The starting design is a 124-residue nanobody (VHH) that lays its CDR3 loop across the strands and neighbouring loops of its target, a bacterial molybdopterin synthase sulfur carrier subunit. Every structure and binding outcome described here is computed, and none has been measured.

Target sequence: MLEVLAMLITVQIPSSLRAECGGSAQLEVSAENVQQALDELQRTQPQLYRNVCDETGSLRKHMNLFVNESLLNRRDGPQTELRSGDTLFIMTAVSGG

Starting design: QVQLQESGGGLVQAGGSLRLSCAASGRTISDYSMGWFRQAPGKEREFVATVSVSGGSTVYADFVKGRFTLSRDNAKNMVYLQMNSLKPEDTAVYYCGASAFEEPIAIEGLYEYWGQGTQVTVSS

Predicted starting complex, target first:
Amino acid sequence: MLEVLAMLITVQIPSSLRAECGGSAQLEVSAENVQQALDELQRTQPQLYRNVCDETGSLRKHMNLFVNESLLNRRDGPQTELRSGDTLFIMTAVSGG
Amino acid sequence: QVQLQESGGGLVQAGGSLRLSCAASGRTISDYSMGWFRQAPGKEREFVATVSVSGGSTVYADFVKGRFTLSRDNAKNMVYLQMNSLKPEDTAVYYCGASAFEEPIAIEGLYEYWGQGTQVTVSS
């Protein structure tokens, strides 16, 4: 449990999507930026990934990502650097009107 | 779909107490972390308190300083905010929110459902 997992990122899964990843409320991925985190989800949790991103790899219109406290910009967000202990929140965008 | 309705607001003298209630309907709150936020005129909505799905972890904004106590009663589908030692600075509309994550959530943007708010006015 030591330094072998130094770049672990926690991915928080909203209740509406947990069925797509075996019921897990959170997952761990090794990633240095948001794009790598999404790539790892595509490999390991393909059904969850398809709900989050479309066939081109773009974030679906109804989905938002947060890194810790910050909502990610759809254009630049994938390059956002991640550090060990960061949290990536997957969230359905609220149609607030 | 969760509908939230706050109650218990009102006018109170500084140093007094109020207990806010948040009644949920449509679905049980047992799957949601729950929070209270407030918004004073001309200001943005700010975090007050939040509690995990299990009720085992509660986080308060620094300005609370032990004056408020958040609790949840899943059997009654209710959340409560006990507010003691109230100050004029606590004057605001108080909103109850529900978030689909298990952890206590202090970030407004991570809340999916909101109530309509209840006014708290603290006179000096």
């Amino acid at each position: 449990m030591l330094e072998v997992l130094a770049m672990l990122i926690t991915v928080q899964i909203p209740s509406s999507l947990r069925a797509e990843c075996g019921g897990s409320a959170q997952l761990e991925v090794s990633a240095e930026n948001v794009q790598q985190a999404l790539d790892e989800l595509q490999r390991t949790q393909p059904q969850l990934y398809r709900n989050v991103c479309d066939e081109t790899g773009s974030l679906r219109k109804h989905m938002n990502l947060f890194v810790n406290e910050s909502l990610l910009n759809r254009r630049d967000g994938p390059q956002t650097e991640l550090r060990s202990g960061d949290t990536l929140f997957i969230m359905t965008a609220v149609s607030g009107g | 779909q969760v509908q939230l309705q706050e109650s218990g607001g009102g006018l109170v003298q500084a140093g007094g107490s109020l207990r806010l209630s948040c009644a949920a309907s449509g679905r049980t709150i047992s799957d949601y972390s729950m929070g209270w936020f407030r918004q004073a005129p001309g200001k943005e909505r700010e975090f007050v308190a939040t509690v995990s799905v299990s009720g085992g972890s509660t986080v308060y904004a620094d300005f609370v300083k032990g004056r408020f106590t958040l609790s949840r009663d899943n059997a009654k589908n209710m959340v409560y905010l006990q507010m003691n030692s109230l100050k004029p600075e606590d004057t605001a509309v108080y909103y109850c929110g529900a978030s689909a994550f298990e952890e206590p959530i202090a970030i407004e943007g991570l809340y999916e459902y909101w109530g309509q708010g209840t006014q708290v006015t603290v006179s000096s």

Residues are numbered sequentially along each chain, with no antibody numbering scheme. The binder's A100 rests against the target's P14, and its backbone hydrogen-bonds to S15 and R18. Next to it, F101 lies against target residues Q12, I13, P14, F89 and M91. The binder's E102 forms a salt bridge with R18 and touches A25, while E103 hydrogen-bonds to Q12. Further along CDR3, I105 meets the target's F89, I107 meets E69, and L110 covers a hydrophobic patch of F66, F89 and M91. Each round changes the binder in the best design so far, called the parent, and is compared with it.

Round 1 makes A100Q, putting a longer, polar side chain where alanine meets the target's P14, S15 and R18. The result is a large predicted loss. The variant cannot be placed on the target with confidence, perhaps because glutamine disturbs the close approach that the backbone hydrogen bonds need.

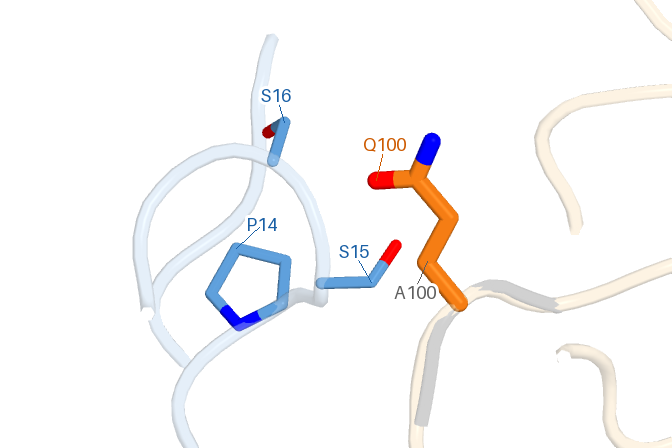
A100Q laid onto the parent's pose near P14, S15 and S16, with the old side chain gray, the new one orange and target residues blue. Throughout, dashed lines are the polar contacts of just the one model drawn; the discussion ignores those that don't recur across predictions.

Round 2 tries F101K, replacing the ring that touches the target's Q12, I13, P14, F89 and M91. This design is predicted to bind far more weakly, and no reliable binding arrangement emerges. Lysine probably cannot replace the ring's broad nonpolar surface, and its charge would be costly to bury.

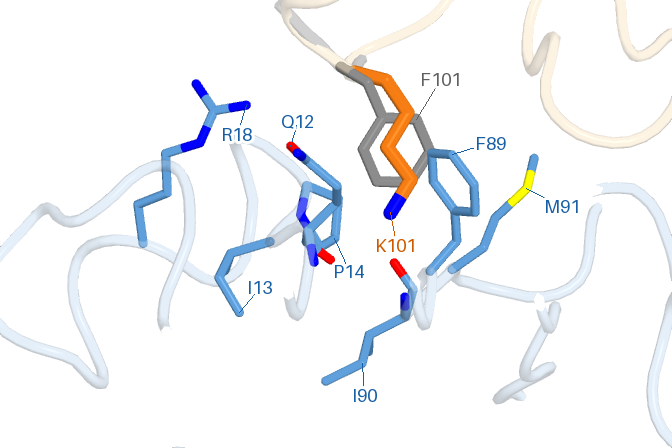
F101K overlaid on the parent's pose, among target residues including Q12, P14, F89 and M91.

In round 3, A100L puts a branched hydrophobic residue in place of the alanine beside the target's P14, S15 and R18. It scores far below the parent, and its position on the target is uncertain. Since leucine fares like glutamine, fit seems a likelier problem than polarity.

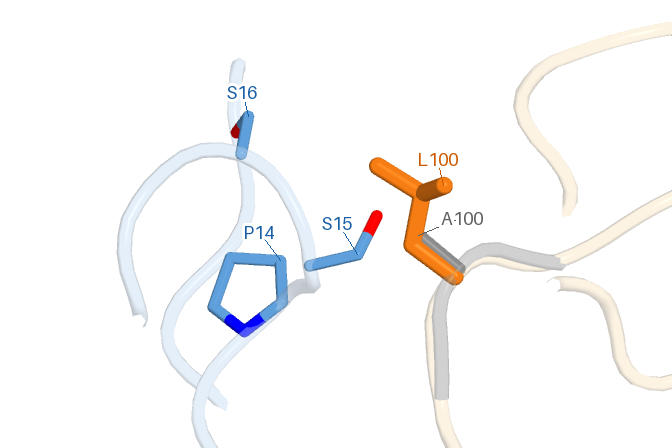
A100L overlaid on the parent's pose, beside target residues P14, S15 and S16.

Round 4 introduces L110Y where leucine covers the target's F66, F89 and M91. The change is predicted to diminish binding sharply. There is no dependable complex to inspect, but a rigid ring with a polar hydroxyl may be a poor match for the space leucine fills.

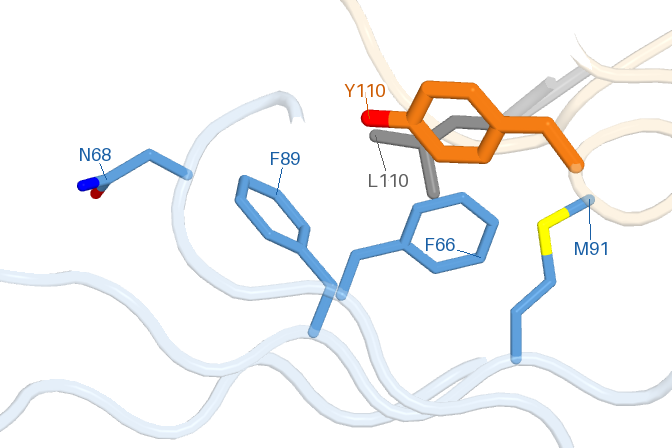
L110Y with target residues F66, N68, F89 and M91.

Round 5 moves to CDR1 with Y32L, at a tyrosine that has no lasting contact with the target. This is a predicted gain, and the variant becomes the parent. L32 only grazes the target's S15, but the binder's A100 and E112 both come into contact with M91. The benefit may be indirect, with the smaller residue letting CDR3 settle differently.

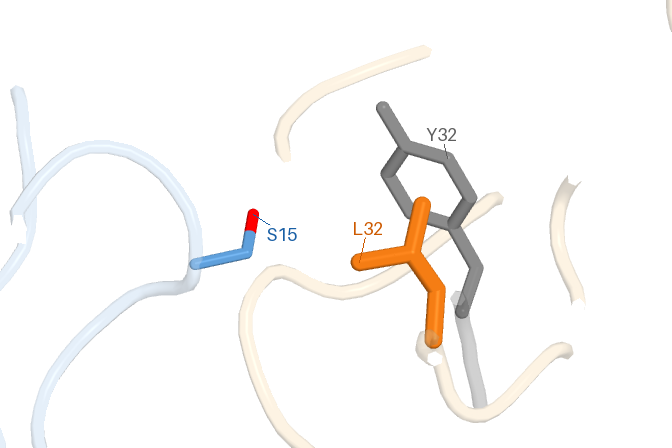
Y32L beside target residue S15.

Round 6 tests L110I, swapping the leucine on the target's F66, F89 and M91 for its isomer. A large predicted loss follows, with no trustworthy placement of the binder. Isoleucine is similarly hydrophobic but branches closer to the backbone, which suggests that this site is sensitive to shape.

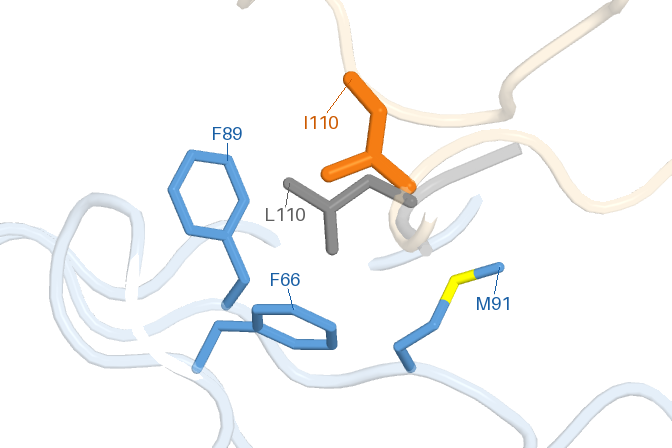
L110I laid onto the parent's pose, with target residues F66, F89 and M91.

In round 7, G109A adds a methyl group to a glycine that lightly brushes the target's F66 and M91. The design is predicted to bind more weakly. A109 sits against F66, while the binder's A100, F101 and E112 lose touch with M91. Those contacts need not be the cause, as glycine may simply allow a loop conformation that alanine strains.

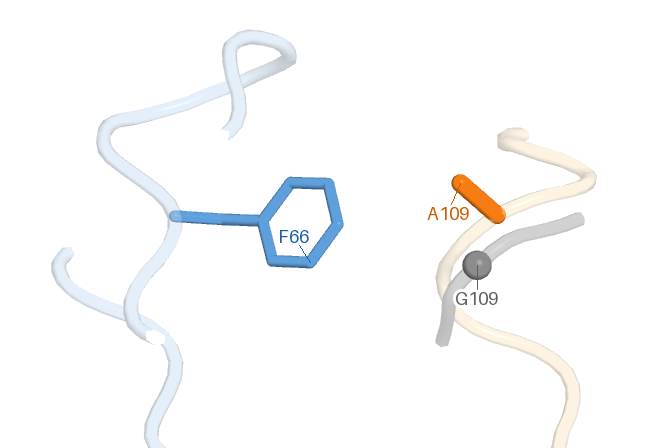
G109A next to target residue F66.

Round 8 makes E103I. The glutamate hydrogen-bonds to the target's Q12 in the starting design but holds no steady contact in the current parent. The change is predicted to boost binding greatly and is carried forward with Y32L. I103 lies against Q12 and F89, so the likely benefit is that a nonpolar side chain extends the hydrophobic interface where a charged one contributed little. The same M91 contacts disappear as in round 7, so their loss alone does not decide an outcome.

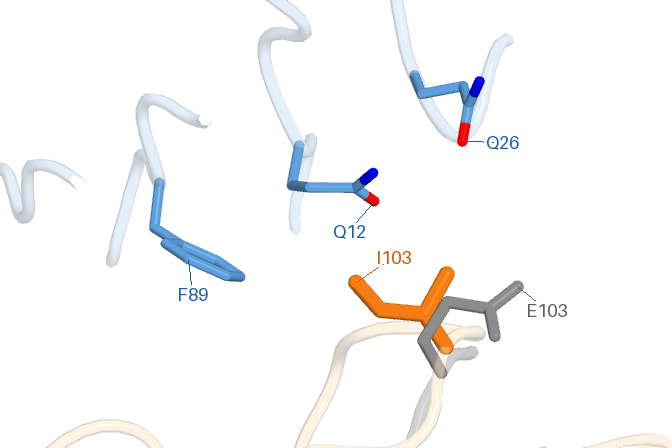
E103I with target residues Q12, Q26 and F89.

Round 9 repeats L110I on the new parent, where leucine still meets the target's F66, F89 and M91. It scores far below that parent. This time I110 is modelled against the same partners, and the binder's F101 even regains M91. The contacts do not explain the loss, though a second such result strengthens the inference that leucine's particular shape matters.

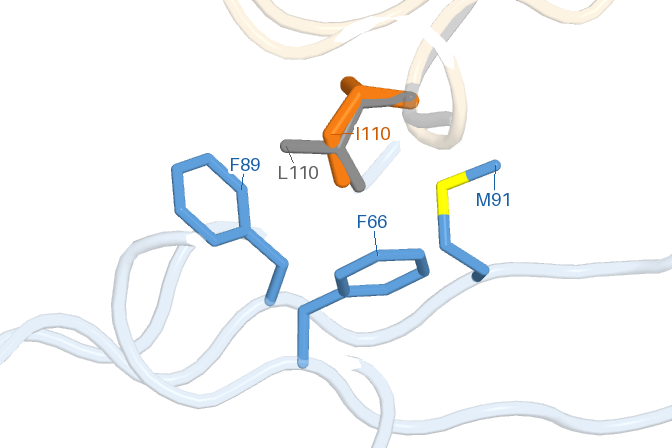
L110I among target residues F66, F89 and M91.

Round 10 tries I107F at the isoleucine that leans on the target's E69. Predicted binding is essentially unchanged, and the parent stays. F107 keeps E69 and also reaches F66, while the binder's L110 loses M91, so the shifts may offset each other.

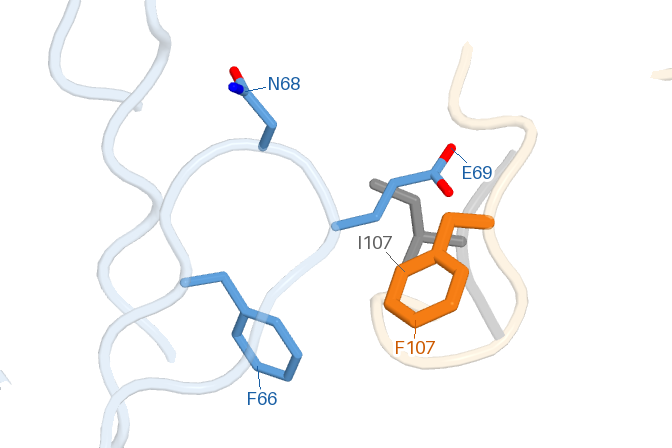
I107F with target residues F66, N68 and E69.

Round 11 makes V53A in CDR2, shortening a valine with no consistent target contact. The variant is predicted to bind more tightly, and V53A joins Y32L and E103I in the parent. A53 also stays clear of the target, but the binder's D31 gains a salt bridge and a backbone hydrogen bond to R18, and F101 touches M91 again. Less bulk in CDR2 may let neighbouring CDR1 bring its aspartate up to the target's arginine.

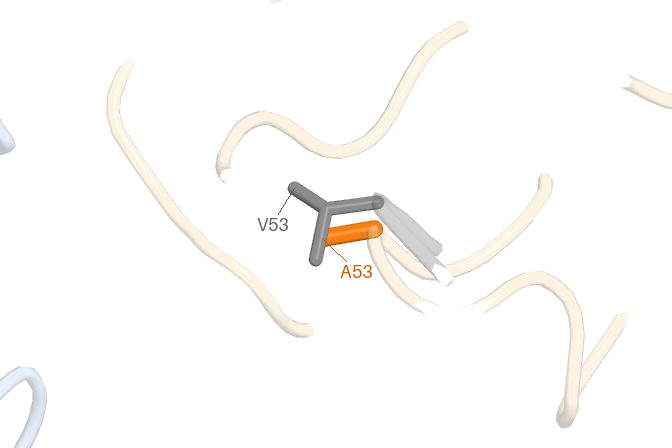
V53A, with no target residue close enough to be drawn.

In round 12, A100Y replaces an alanine that now touches the target's P14 and M91 and has backbone hydrogen bonds to S15 and R18. The outcome is a predicted loss. Y100 keeps all of these and adds contact with the target's T92, including a hydrogen bond to its backbone, but the binder's F101 loses M91. A large residue can evidently be accommodated in this parent, though probably at some cost to the fit of the surrounding loop.

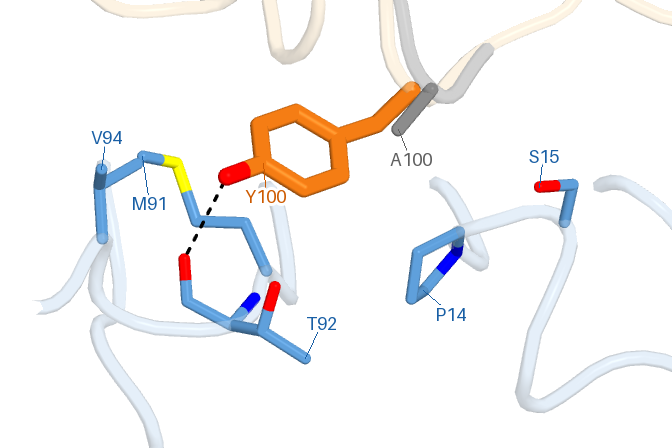
A100Y with target residues P14, S15, M91, T92 and V94.

Round 13 tests I107T, placing a small polar residue where isoleucine touches the target's E69. It scores about level with the parent and is not kept. T107 stays against E69 and hydrogen-bonds to it through both side chain and backbone. Such bonds may do little more than replace those made with water.

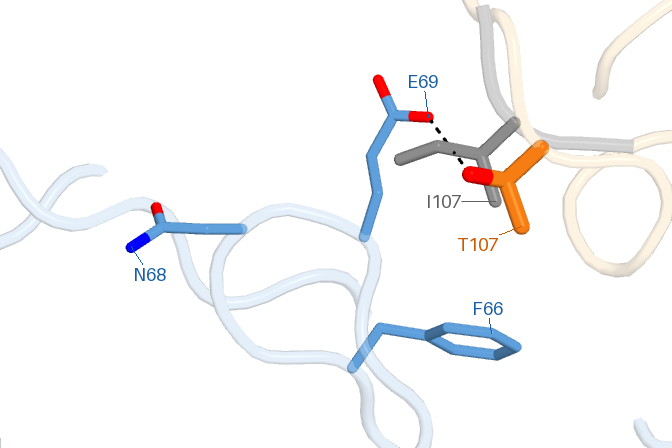
I107T near target residues F66, N68 and E69.

Round 14 puts a bulky aromatic group at the same contact with the target's E69, through I107W. This is predicted to diminish binding. W107 touches F66 and E69, and the binder's L110 loses M91. Phenylalanine gives that same pattern without a penalty, so the contacts leave the difference unexplained. Tryptophan may just be too large.

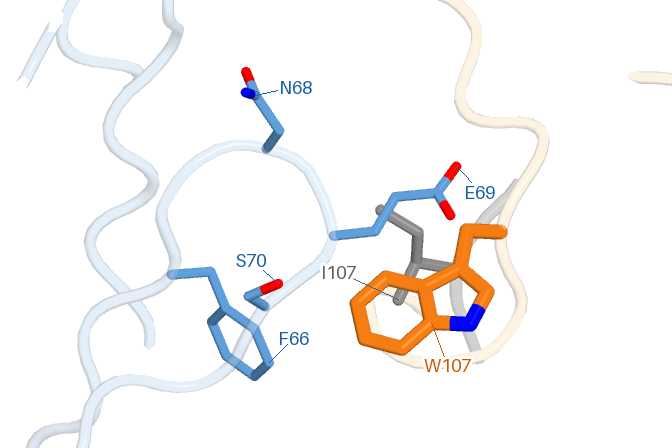
I107W with target residues F66, N68, E69 and S70.

Round 15 makes Y111S, removing a ring that has only glancing contact with the target's M91 and V94. The design is predicted to bind much more weakly. S111 still skims M91, but the binder's F101 and L110 both lose it. The tyrosine plausibly braces CDR3, a role that its sparse target contacts would not reveal.

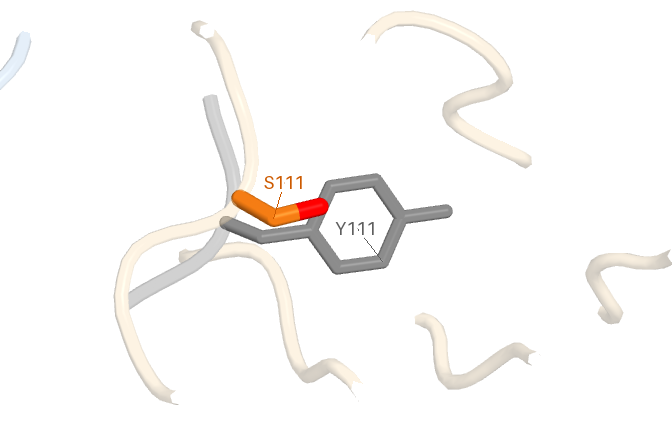
Y111S, with no target residue near enough to be shown.

Round 16 tries R27K in CDR1, keeping the positive charge of an arginine that just reaches the target's S15. There is no appreciable predicted change, and the parent is retained. K27 makes no persistent target contact, suggesting that the arginine's light touch contributes little.

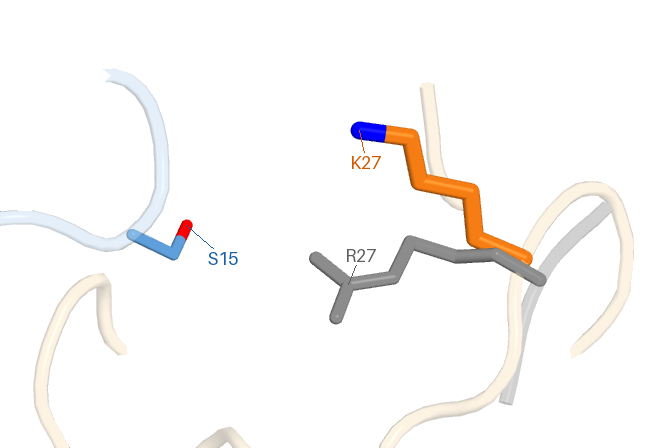
R27K near target residue S15.

The best design overall is Y32L/V53A/E103I. It is predicted to bind far more tightly than the starting design, and its interface is modelled with confidence.

Final design: QVQLQESGGGLVQAGGSLRLSCAASGRTISDLSMGWFRQAPGKEREFVATVSASGGSTVYADFVKGRFTLSRDNAKNMVYLQMNSLKPEDTAVYYCGASAFEIPIAIEGLYEYWGQGTQVTVSS

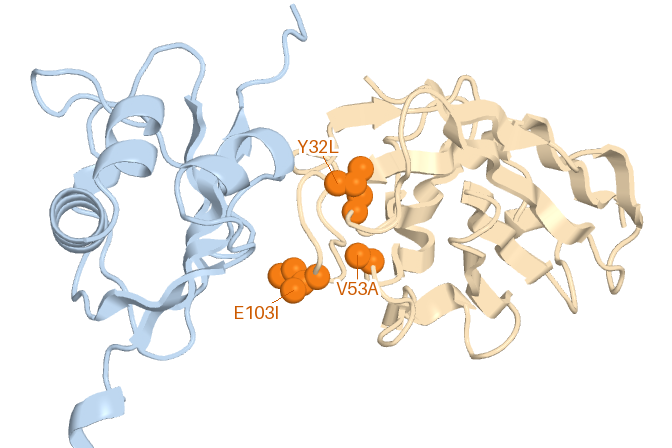
The final complex, with the target pale blue, the binder pale orange and the side chains of Y32L/V53A/E103I as orange spheres.

For this target, the predictions favor a CDR3 that covers the hydrophobic surface around P14, F66, F89 and M91 with closely fitting nonpolar side chains. On the binder, that means phenylalanine at 101, leucine at 110 and isoleucine at 103, alongside I105, which is untested. They also favor alanine at 100, where the backbone bonds to the target's S15 and R18. The binder's acidic D31 and E102 pair with R18 in the final model, although neither is varied. Around these contacts, the preferred binder residues are glycine at 109, tyrosine at 111, and the smaller leucine and alanine at 32 and 53, all probably acting through loop shape. Position 107 accepts isoleucine, phenylalanine or threonine about equally.

The predictions disfavor larger residues at 100, lysine at 101, tryptophan at 107, alanine at 109, isoleucine or tyrosine at 110, and serine at 111, even where the new side chain makes extra contact with the target.